Shaping a nanobody against a DUF4347 protein

A histidine sits in a surface loop of this DUF4347 domain-containing protein from Alphaproteobacteria, offering a ring that can both stack against side chains and form hydrogen bonds. The site around it is made mostly of loops, with a mix of acidic, polar and hydrophobic residues.

Target sequence: MGVIVTVIDDSDRVGIAASVTRIGELYMTSVANMVANVLGFLATYTPPPPSPADVLAYSLSHGRLSAPPMPAAGTTKMSKLNVLDHGNTSGLQIGTDWVSTGSFARFQSEFARLTPKFESGAYVHLAHCEAGMNIRLMEMFADTFGVPVVAGRGLTNPVYRANTGNYVRVYPARAGSRPASDTFFWGPSSQ

Starting nanobody: QVQLVESGGGLVQAGGSLRLSCAASGRTDIIFGTGWFRQAPGKEREIVGAISRSGRRTYYADSVRGRVTISRDYAQNTVYLQMNSLKPEDTAVYYCAASLFFLSSRGLDPEHVNYWGQGTQVTVSS

Computed backbone of the complex, before any changes:
Amino acid sequence: MGVIVTVIDDSDRVGIAASVTRIGELYMTSVANMVANVLGFLATYTPPPPSPADVLAYSLSHGRLSAPPMPAAGTTKMSKLNVLDHGNTSGLQIGTDWVSTGSFARFQSEFARLTPKFESGAYVHLAHCEAGMNIRLMEMFADTFGVPVVAGRGLTNPVYRANTGNYVRVYPARAGSRPASDTFFWGPSSQ
Amino acid sequence: QVQLVESGGGLVQAGGSLRLSCAASGRTDIIFGTGWFRQAPGKEREIVGAISRSGRRTYYADSVRGRVTISRDYAQNTVYLQMNSLKPEDTAVYYCAASLFFLSSRGLDPEHVNYWGQGTQVTVSS
Repeated sequence: MGVIVTVIDDSDRVGIAASVTRIGELYMTSVANMVANVLGFLATYTPPPPSPADVLAYSLSHGRLSAPPMPAAGTTKMSKLNVLDHGNTSGLQIGTDWVSTGSFARFQSEFARLTPKFESGAYVHLAHCEAGMNIRLMEMFADTFGVPVVAGRGLTNPVYRANTGNYVRVYPARAGSRPASDTFFWGPSSQ
Repeated sequence: QVQLVESGGGLVQAGGSLRLSCAASGRTDIIFGTGWFRQAPGKEREIVGAISRSGRRTYYADSVRGRVTISRDYAQNTVYLQMNSLKPEDTAVYYCAASLFFLSSRGLDPEHVNYWGQGTQVTVSS
């Protein structure tokens, strides 16, 4: 039910004609711009109409020919947020902003504007080089967003959305404790 | 496909300066990191420095930090390596490198460099 949103540094845009935009792929120039663009996209997003298979399944369960109701525009939440930019073991870039454990507090209130926009079971993928090496920063993101954060430990190829290392998943703290992080392998096509 | 053409190498006296250029052509829209490696005779190829596509991230190896600057000219698709206070140990073939990968803690990883230039010789005499 939720939508996948992917945010790409505008200066790293692949040289494809600007008129060819994938649904949920956005560009950003800063943390504030990223947040504004994500919120703006969600405010007007409507899901695609149900497929013939969805209509058939719904009709069968209801004993008559009918379609599932469409949600109102702007009510869809994110199932996943991907953020694509440069990074290293000390921090990560979001447009012109450098986000690290030392600078996170400057951006925390902007990031927190996205927190209510994640659906149950959503997560954030930080597709930055070596971001999975910085567990403390991942924890800060997870605690702010209230959802798990995933990042690879190796190098990121933004064209294929792949990472050369294993992935780490970090969970938000709750009730004064934090679930243990996971490490897992995720192939290029799993994104 | 991407082609990289280096220029600006040559002979220079110790303490002198050189500026190397790397002109890129072809599918440069998929290049996210560009940098310079060097290889002296009998030694392994080593990174000198790297710059991200936007120019906002740079990396310099410790052996050259403070003596080199990497910059970009976006209109010309050209990356420059300005080398100052040159020493005889800077003598090497210098290679331009381009990568499909984002820059990391160590700039570019040579195993993930996708395109290499032909190299340009820099010789620093005492």

All structures were modelled, and every verdict on stronger, weaker or unchanged binding came from computation, not measurement. Each trial mutated the template, meaning the best nanobody up to that point. Residues are numbered sequentially along each chain, with no antibody scheme.

Trial 1. Ile30Val/Phe32Leu/Leu103Asn shrank two CDR1 residues and made one in CDR3 polar. Ile30 had touched the target's Val159, Phe32 had lain against Asp12, Pro158 and Val159, and the Leu103 backbone had hydrogen-bonded to His86. The variant scored below the template, with no reliable binding pose. Thinner hydrophobic cover over Pro158 and Val159 may have contributed.

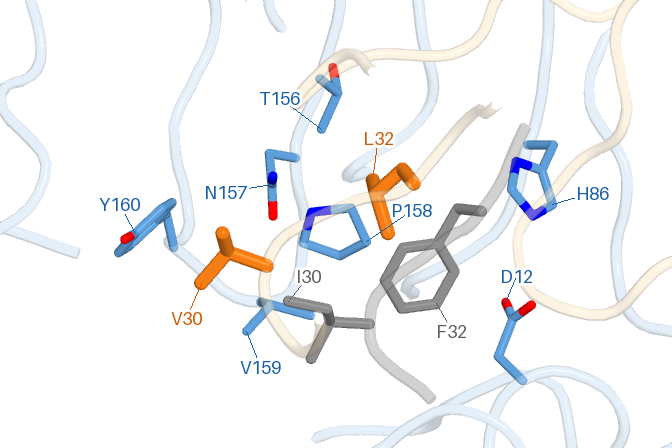
Phe32Leu and Ile30Val near the target's Asp12, Pro158 and Val159, with old side chains gray, new ones orange and target residues blue. Each close-up shows one of several predicted models, with close polar atoms joined by dashes; a bond that most other predictions lack is treated as absent in the text.

Trial 2. Arg57Pro/Phe102Met/Leu103Ala altered CDR2 and CDR3. Arg57 had rested on the target's Gln93 and Trp98, and Leu103 had bonded to His86. Phe102 had nestled among Asp12, Leu84, Asp85, His86, Thr156 and Pro158, pairing its backbone with Thr156. This combination scored below the template and could not be placed confidently. Proline may have strained CDR2, or flexible methionine may have anchored CDR3 poorly.

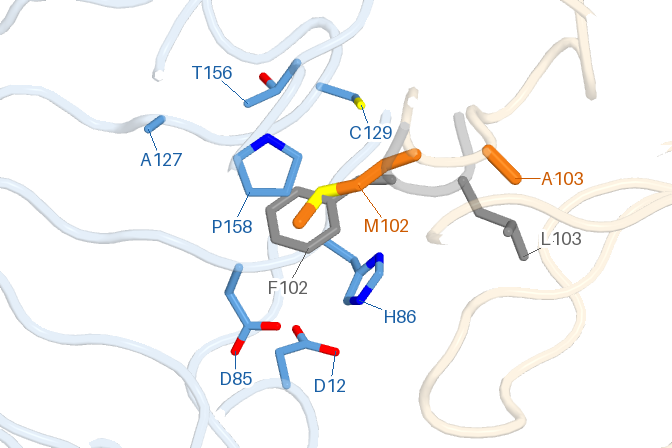
Phe102Met and Leu103Ala beside the target's His86, Thr156 and Pro158.

Trial 3. Arg57Asn/Phe102Leu/Ser104Gly revisited two of those positions and changed Ser104, which had touched the target's Glu130. It scored above the template and replaced it. Asn57 packed against His86 and hydrogen-bonded to Gln93. Leu102 met His86, Cys129, Thr156 and Pro158, keeping the backbone bond, while Gly104 only grazed the surface. Elsewhere, the nanobody's Arg53 lost its packing on Asp12, His112 its packing on Leu155, and Leu103 its bond to His86. A short amide and a compact hydrophobe plausibly fitted better around His86, though no single mutation could be credited.

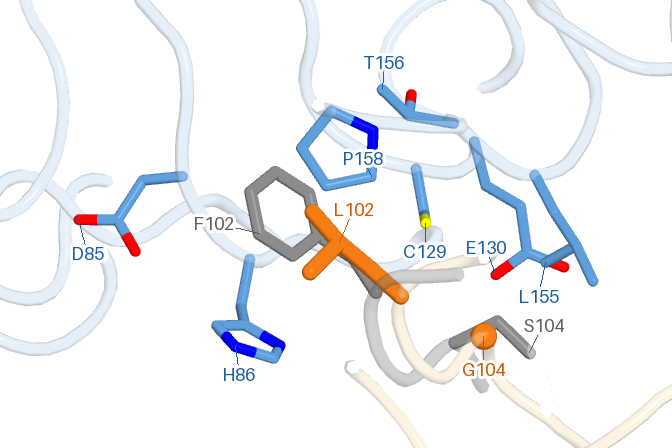
Phe102Leu and Ser104Gly among the target's His86, Cys129, Glu130 and Thr156.

Trial 4. Leu100Phe/Phe101Met/Gly104Gln lay wholly within CDR3. Phe101 had covered the target's Leu155, Thr156, Asn157 and Thr164, while Leu100 and Gly104 had made only glancing contact. The result scored far below the template, and no convincing pose emerged. Larger side chains at 100 and 104 may have crowded the loop.

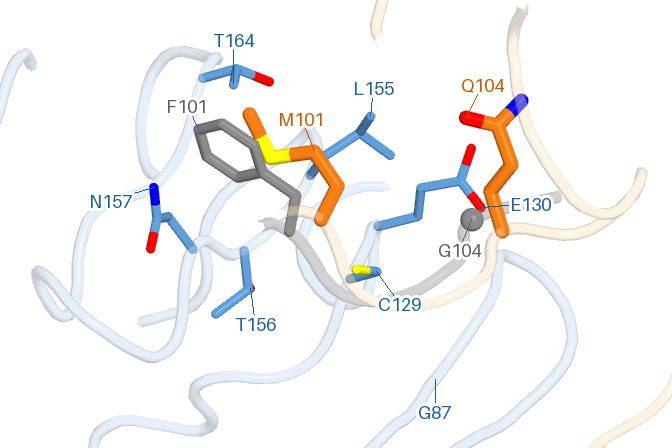
Phe101Met and Gly104Gln near the target's Glu130, Leu155 and Thr164.

Trial 5. Phe32Trp/Ser54Asn/Arg56Leu spanned CDR1 and CDR2. Phe32 had touched the target's Asp12, Gly15, Pro158 and Val159, and Ser54 had brushed Ser11. Arg56 had formed a salt bridge with Asp9 and hydrogen bonds to Ser11 and the Gly95 backbone. The trio scored below the template. Trp32 reached Ile16 and Asn54 bonded to Ser11 and Asp12, but Leu56 merely skimmed Ser11. Losing arginine's charge and hydrogen bond donors probably outweighed the new contacts.

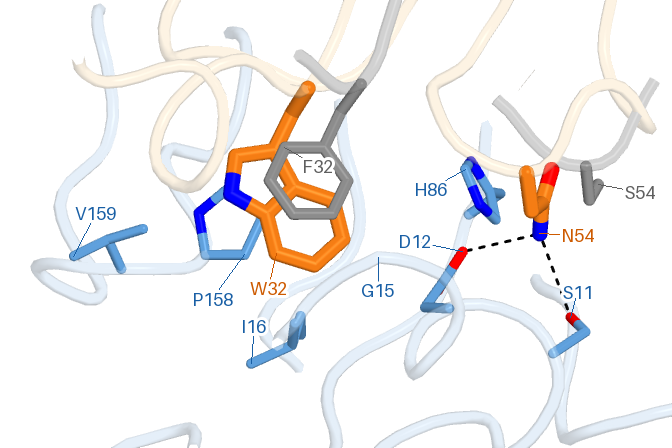
Phe32Trp and Ser54Asn with the target's Ser11, Asp12, Ile16 and Pro158.

Trial 6. Ser52Gly/Phe101Tyr/Leu102Val changed a serine lightly touching the target's His86, the ring over Leu155, and the leucine between His86 and Pro158. It scored far below the template, without a dependable pose. Tyrosine's hydroxyl may have been hard to accommodate, or valine too short to fill leucine's place.

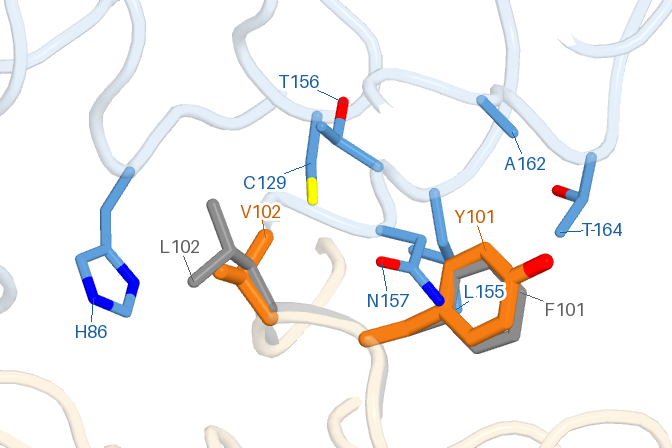
Leu102Val and Phe101Tyr, overlaid on the template's pose, near the target's His86, Leu155 and Thr156.

Trial 7. Ser105Asn changed a CDR3 serine that had hydrogen-bonded to the target's Thr89 backbone and, through both side chain and backbone, to Glu130. Alone, it scored below the template and left the pose uncertain. Asparagine can also make hydrogen bonds, but its longer amide probably could not match the spacing that suited a small hydroxyl.

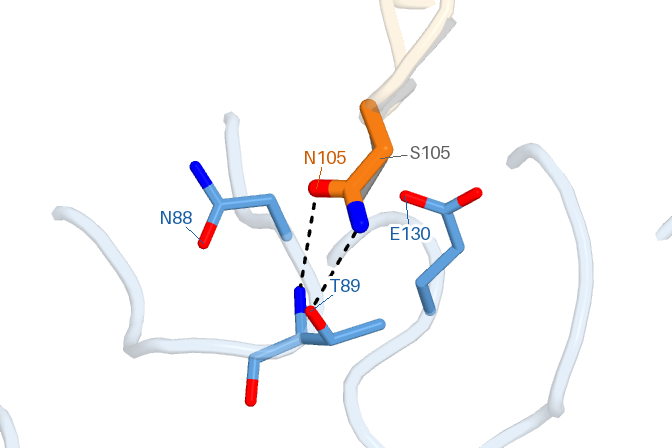
Ser105Asn beside the target's Asn88, Thr89 and Glu130.

Trial 8. Asp29Glu/Arg56Tyr/Phe101Ile touched all three CDRs. Asp29 had grazed the target's Val14, Gly15 and Ala18, Arg56 had paired with Asp9, and Phe101 had covered the Leu155 patch. The variant scored far below the template, and its placement was unresolved. Like leucine earlier, tyrosine at 56 could not supply a salt bridge, although the other mutations may also have hurt.

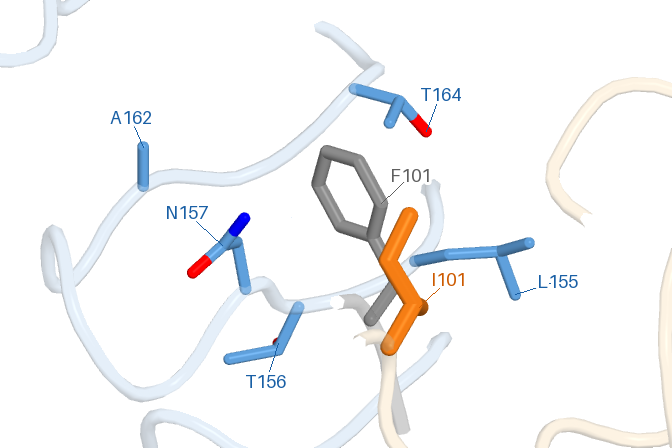
Phe101Ile against the target's Leu155, Asn157 and Thr164.

Trial 9. Phe32Thr/Leu100Phe/Gly104Ser replaced the ring on the target's Pro158 and Val159, a leucine skirting Thr156 to Pro158, and a glycine near Glu130. Together they scored far below the template, yielding no trustworthy pose. Serine at 104 had been compatible with the starting pose, so suspicion fell more on the lost ring at 32 or the added one at 100.

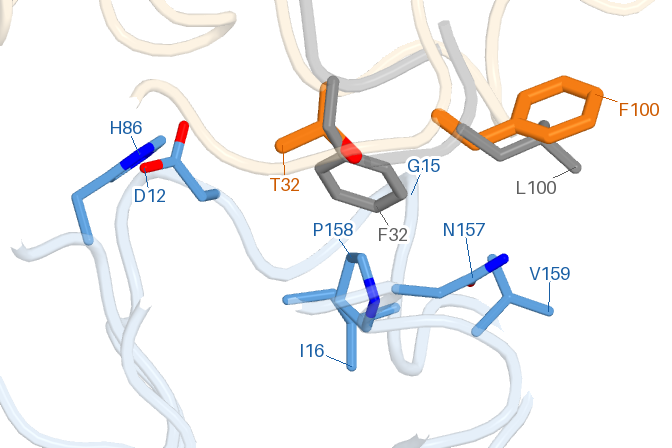
Phe32Thr and Leu100Phe near the target's Asn157, Pro158 and Val159.

Trial 10. Asn57Ser/Leu102Met/Leu103Ser changed three neighbours of the target's His86. Asn57 had also bonded to Gln93, Leu102 had packed against Cys129, Thr156 and Pro158, and Leu103 had made faint contact. This set scored far below the template and found no settled pose. Serine may have fallen short of Gln93, and methionine again came paired with the loss of Leu103, leaving their effects entangled.

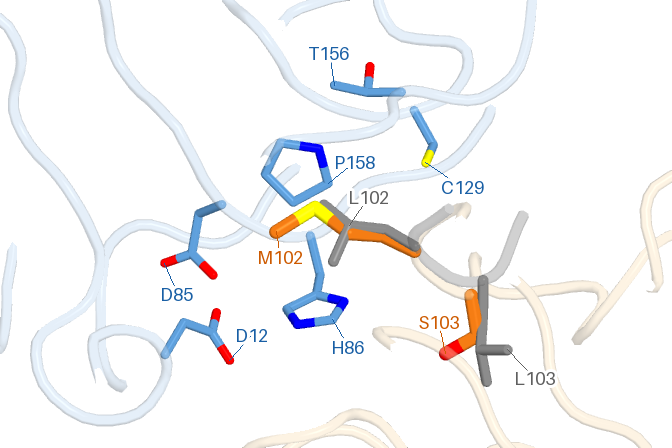
Leu102Met and Leu103Ser beside the target's His86, Cys129 and Pro158.

Trial 11. Phe32Arg/Arg53Gly/Phe101Tyr altered the rings on the target's Pro158 and Leu155, plus an arginine loosely touching Asp12, Val14 and Gly15. The design scored far below the template, with no credible pose. Putting a charge against proline and valine was a likely cost, though not an isolated one.

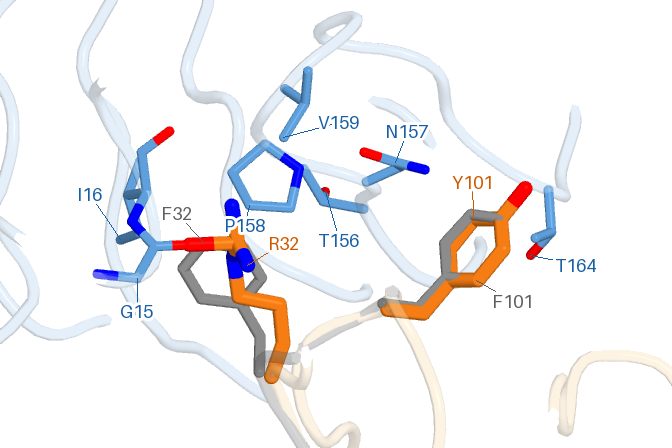
Phe32Arg and Phe101Tyr near the target's Pro158, Val159 and Thr164.

Trial 12. Phe101Leu replaced only the ring lying on the target's Leu155, Thr156, Asn157 and Thr164. It scored about level with the template, which was kept. Leucine reached the same residues, suggesting that this patch needed well-fitting hydrophobic bulk but not necessarily an aromatic ring.

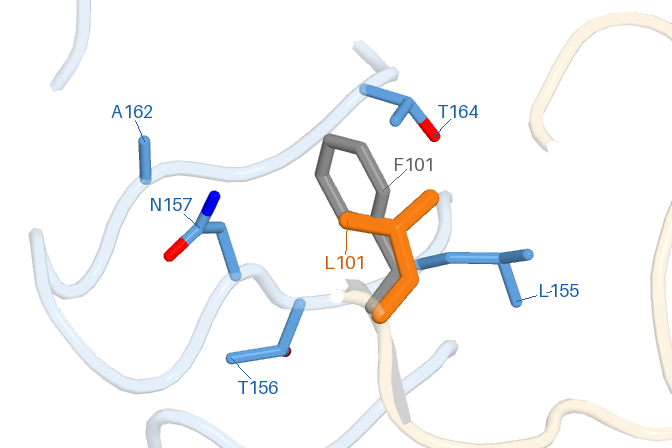
Phe101Leu against the target's Leu155, Thr156, Asn157 and Thr164.

Trial 13. Asp109Tyr changed a CDR3 aspartate that had scarcely reached the target's Leu155. The mutant scored above the template and became the new one. Tyr109 packed against Leu155 and Glu130 and hydrogen-bonded to the latter, while the nanobody's His112 regained its packing on Leu155. Tyrosine seemed to suit this mixed surface, with a ring for the leucine and a hydroxyl for the glutamate. Removing a negative charge near Glu130 may also have helped.

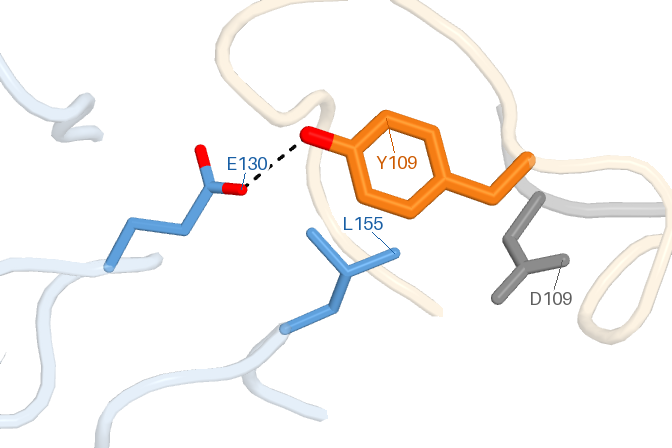
Asp109Tyr with the target's Glu130 and Leu155.

Trial 14. His112Phe exchanged one ring for another late in CDR3, where histidine had touched the target's Leu155 and Thr164. It scored roughly the same as the template and was not adopted. Phenylalanine kept both contacts, so histidine's polar nitrogens apparently added little.

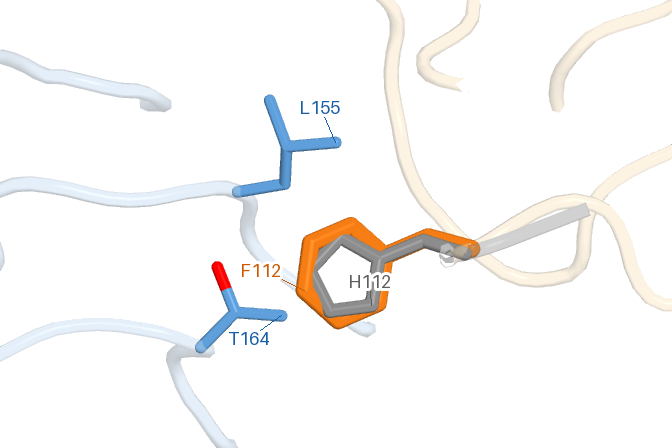
His112Phe beside the target's Leu155 and Thr164.

Trial 15. Leu100Gly/Phe101Leu/His112Leu removed a side chain that had skirted the target's Thr156 to Pro158 and replaced two rings lying on Leu155 and Thr164. This variant scored above the template and took its place. Gly100 stayed loosely near Asn157 and Pro158, Leu101 packed against Leu155, Asn157 and Thr164, and Leu112 touched Leu155. Contacts shrank, so they did not explain the gain. Glycine may have let CDR3 settle more comfortably, but it was not tested alone.

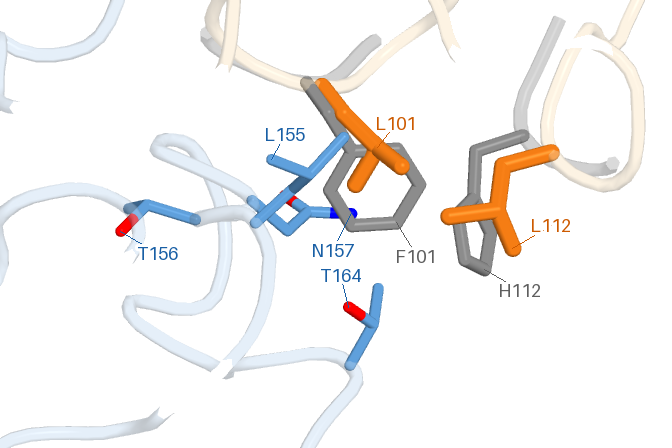
Phe101Leu and His112Leu around the target's Leu155, Asn157 and Thr164.

Trial 16. Gly100Leu/Leu101Tyr/Gly104Ser enlarged two glycines at the edge of the interface and the leucine on the target's Leu155, Asn157 and Thr164. It scored far below the template and lacked a reliable pose. Leu100 and Ser104 had both been in the starting design, making tyrosine the chief suspect. Every variant carrying Tyr101 had fared badly, although always alongside other mutations.

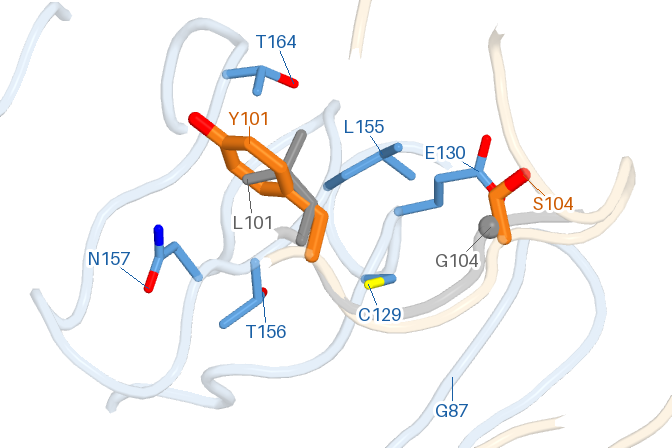
Leu101Tyr and Gly104Ser near the target's Glu130, Leu155 and Thr164.

Trial 17. Leu102Val shortened the residue that had packed against the target's His86, Thr156 and Pro158 and paired with the Thr156 backbone. By itself it scored far below the template, and the pose became uncertain. Valine branches close to the backbone and reaches less far than leucine or phenylalanine, so it probably underfilled the site or disturbed the backbone pairing.

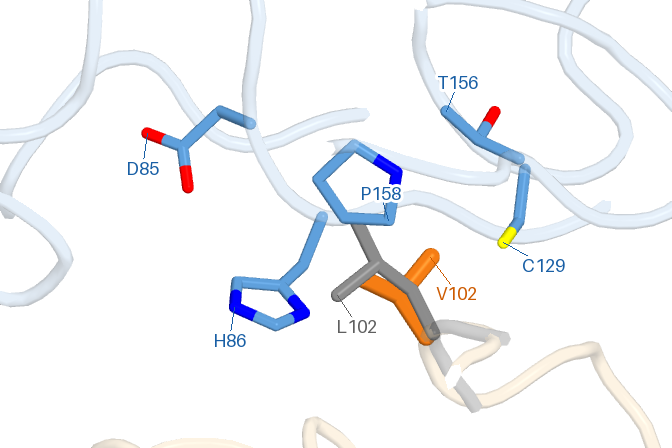
Leu102Val among the target's His86, Thr156 and Pro158.

Trial 18. Phe32Thr, this time alone, removed the CDR1 ring from the target's Pro158 and Val159. The mutant scored far below the template. Thr32 still touched Pro158 but no longer packed against Val159, suggesting that a small polar side chain left too much of this hydrophobic patch uncovered.

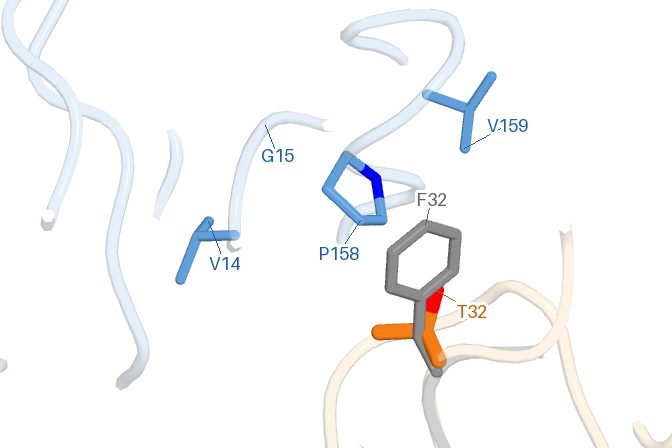
Phe32Thr near the target's Pro158 and Val159.

The best design came from trial 15 and carried Arg57Asn/Leu100Gly/Phe101Leu/Phe102Leu/Ser104Gly/Asp109Tyr/His112Leu. It scored far above the starting nanobody, and its predicted interface was of moderate confidence.

Final sequence: QVQLVESGGGLVQAGGSLRLSCAASGRTDIIFGTGWFRQAPGKEREIVGAISRSGRNTYYADSVRGRVTISRDYAQNTVYLQMNSLKPEDTAVYYCAASGLLLGSRGLYPELVNYWGQGTQVTVSS

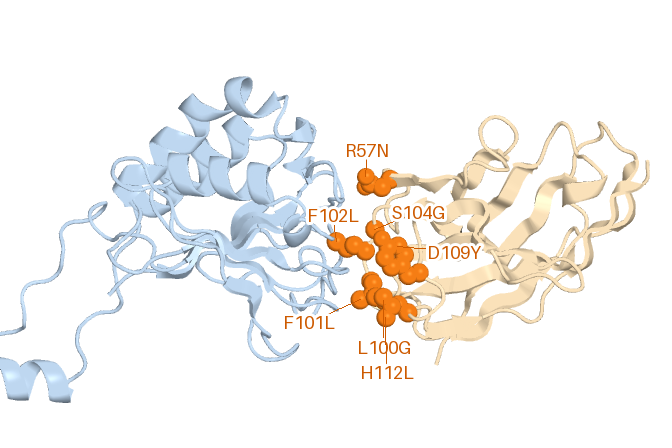
The whole final complex, with the target pale blue, the nanobody pale orange and side chains that differ from the start as orange spheres.

The predictions favored hydrophobic cover along the target's Leu155 to Val159 loop. That meant phenylalanine at nanobody position 32 over Pro158 and Val159, and leucine at 102 between His86 and Pro158, its backbone paired with Thr156. Leucine or phenylalanine served at 101, and position 112 accepted a ring or leucine against Leu155.

Around that core, the models favored well-matched polar partners: the nanobody's Arg56 for the target's Asp9, Asn57 for Gln93, Ser105 for Thr89 and Glu130, and Tyr109 spanning Glu130 and Leu155. Glycines at 100 and 104 belonged to improved combinations, though their individual value remained unknown.

The clearest changes to avoid, each unfavorable alone in the predictions, were threonine at 32, valine at 102 and asparagine at 105. Losing Arg56, or introducing phenylalanine at 100, tyrosine at 101 or methionine at 102, also looked risky, but that evidence came only from combined mutations.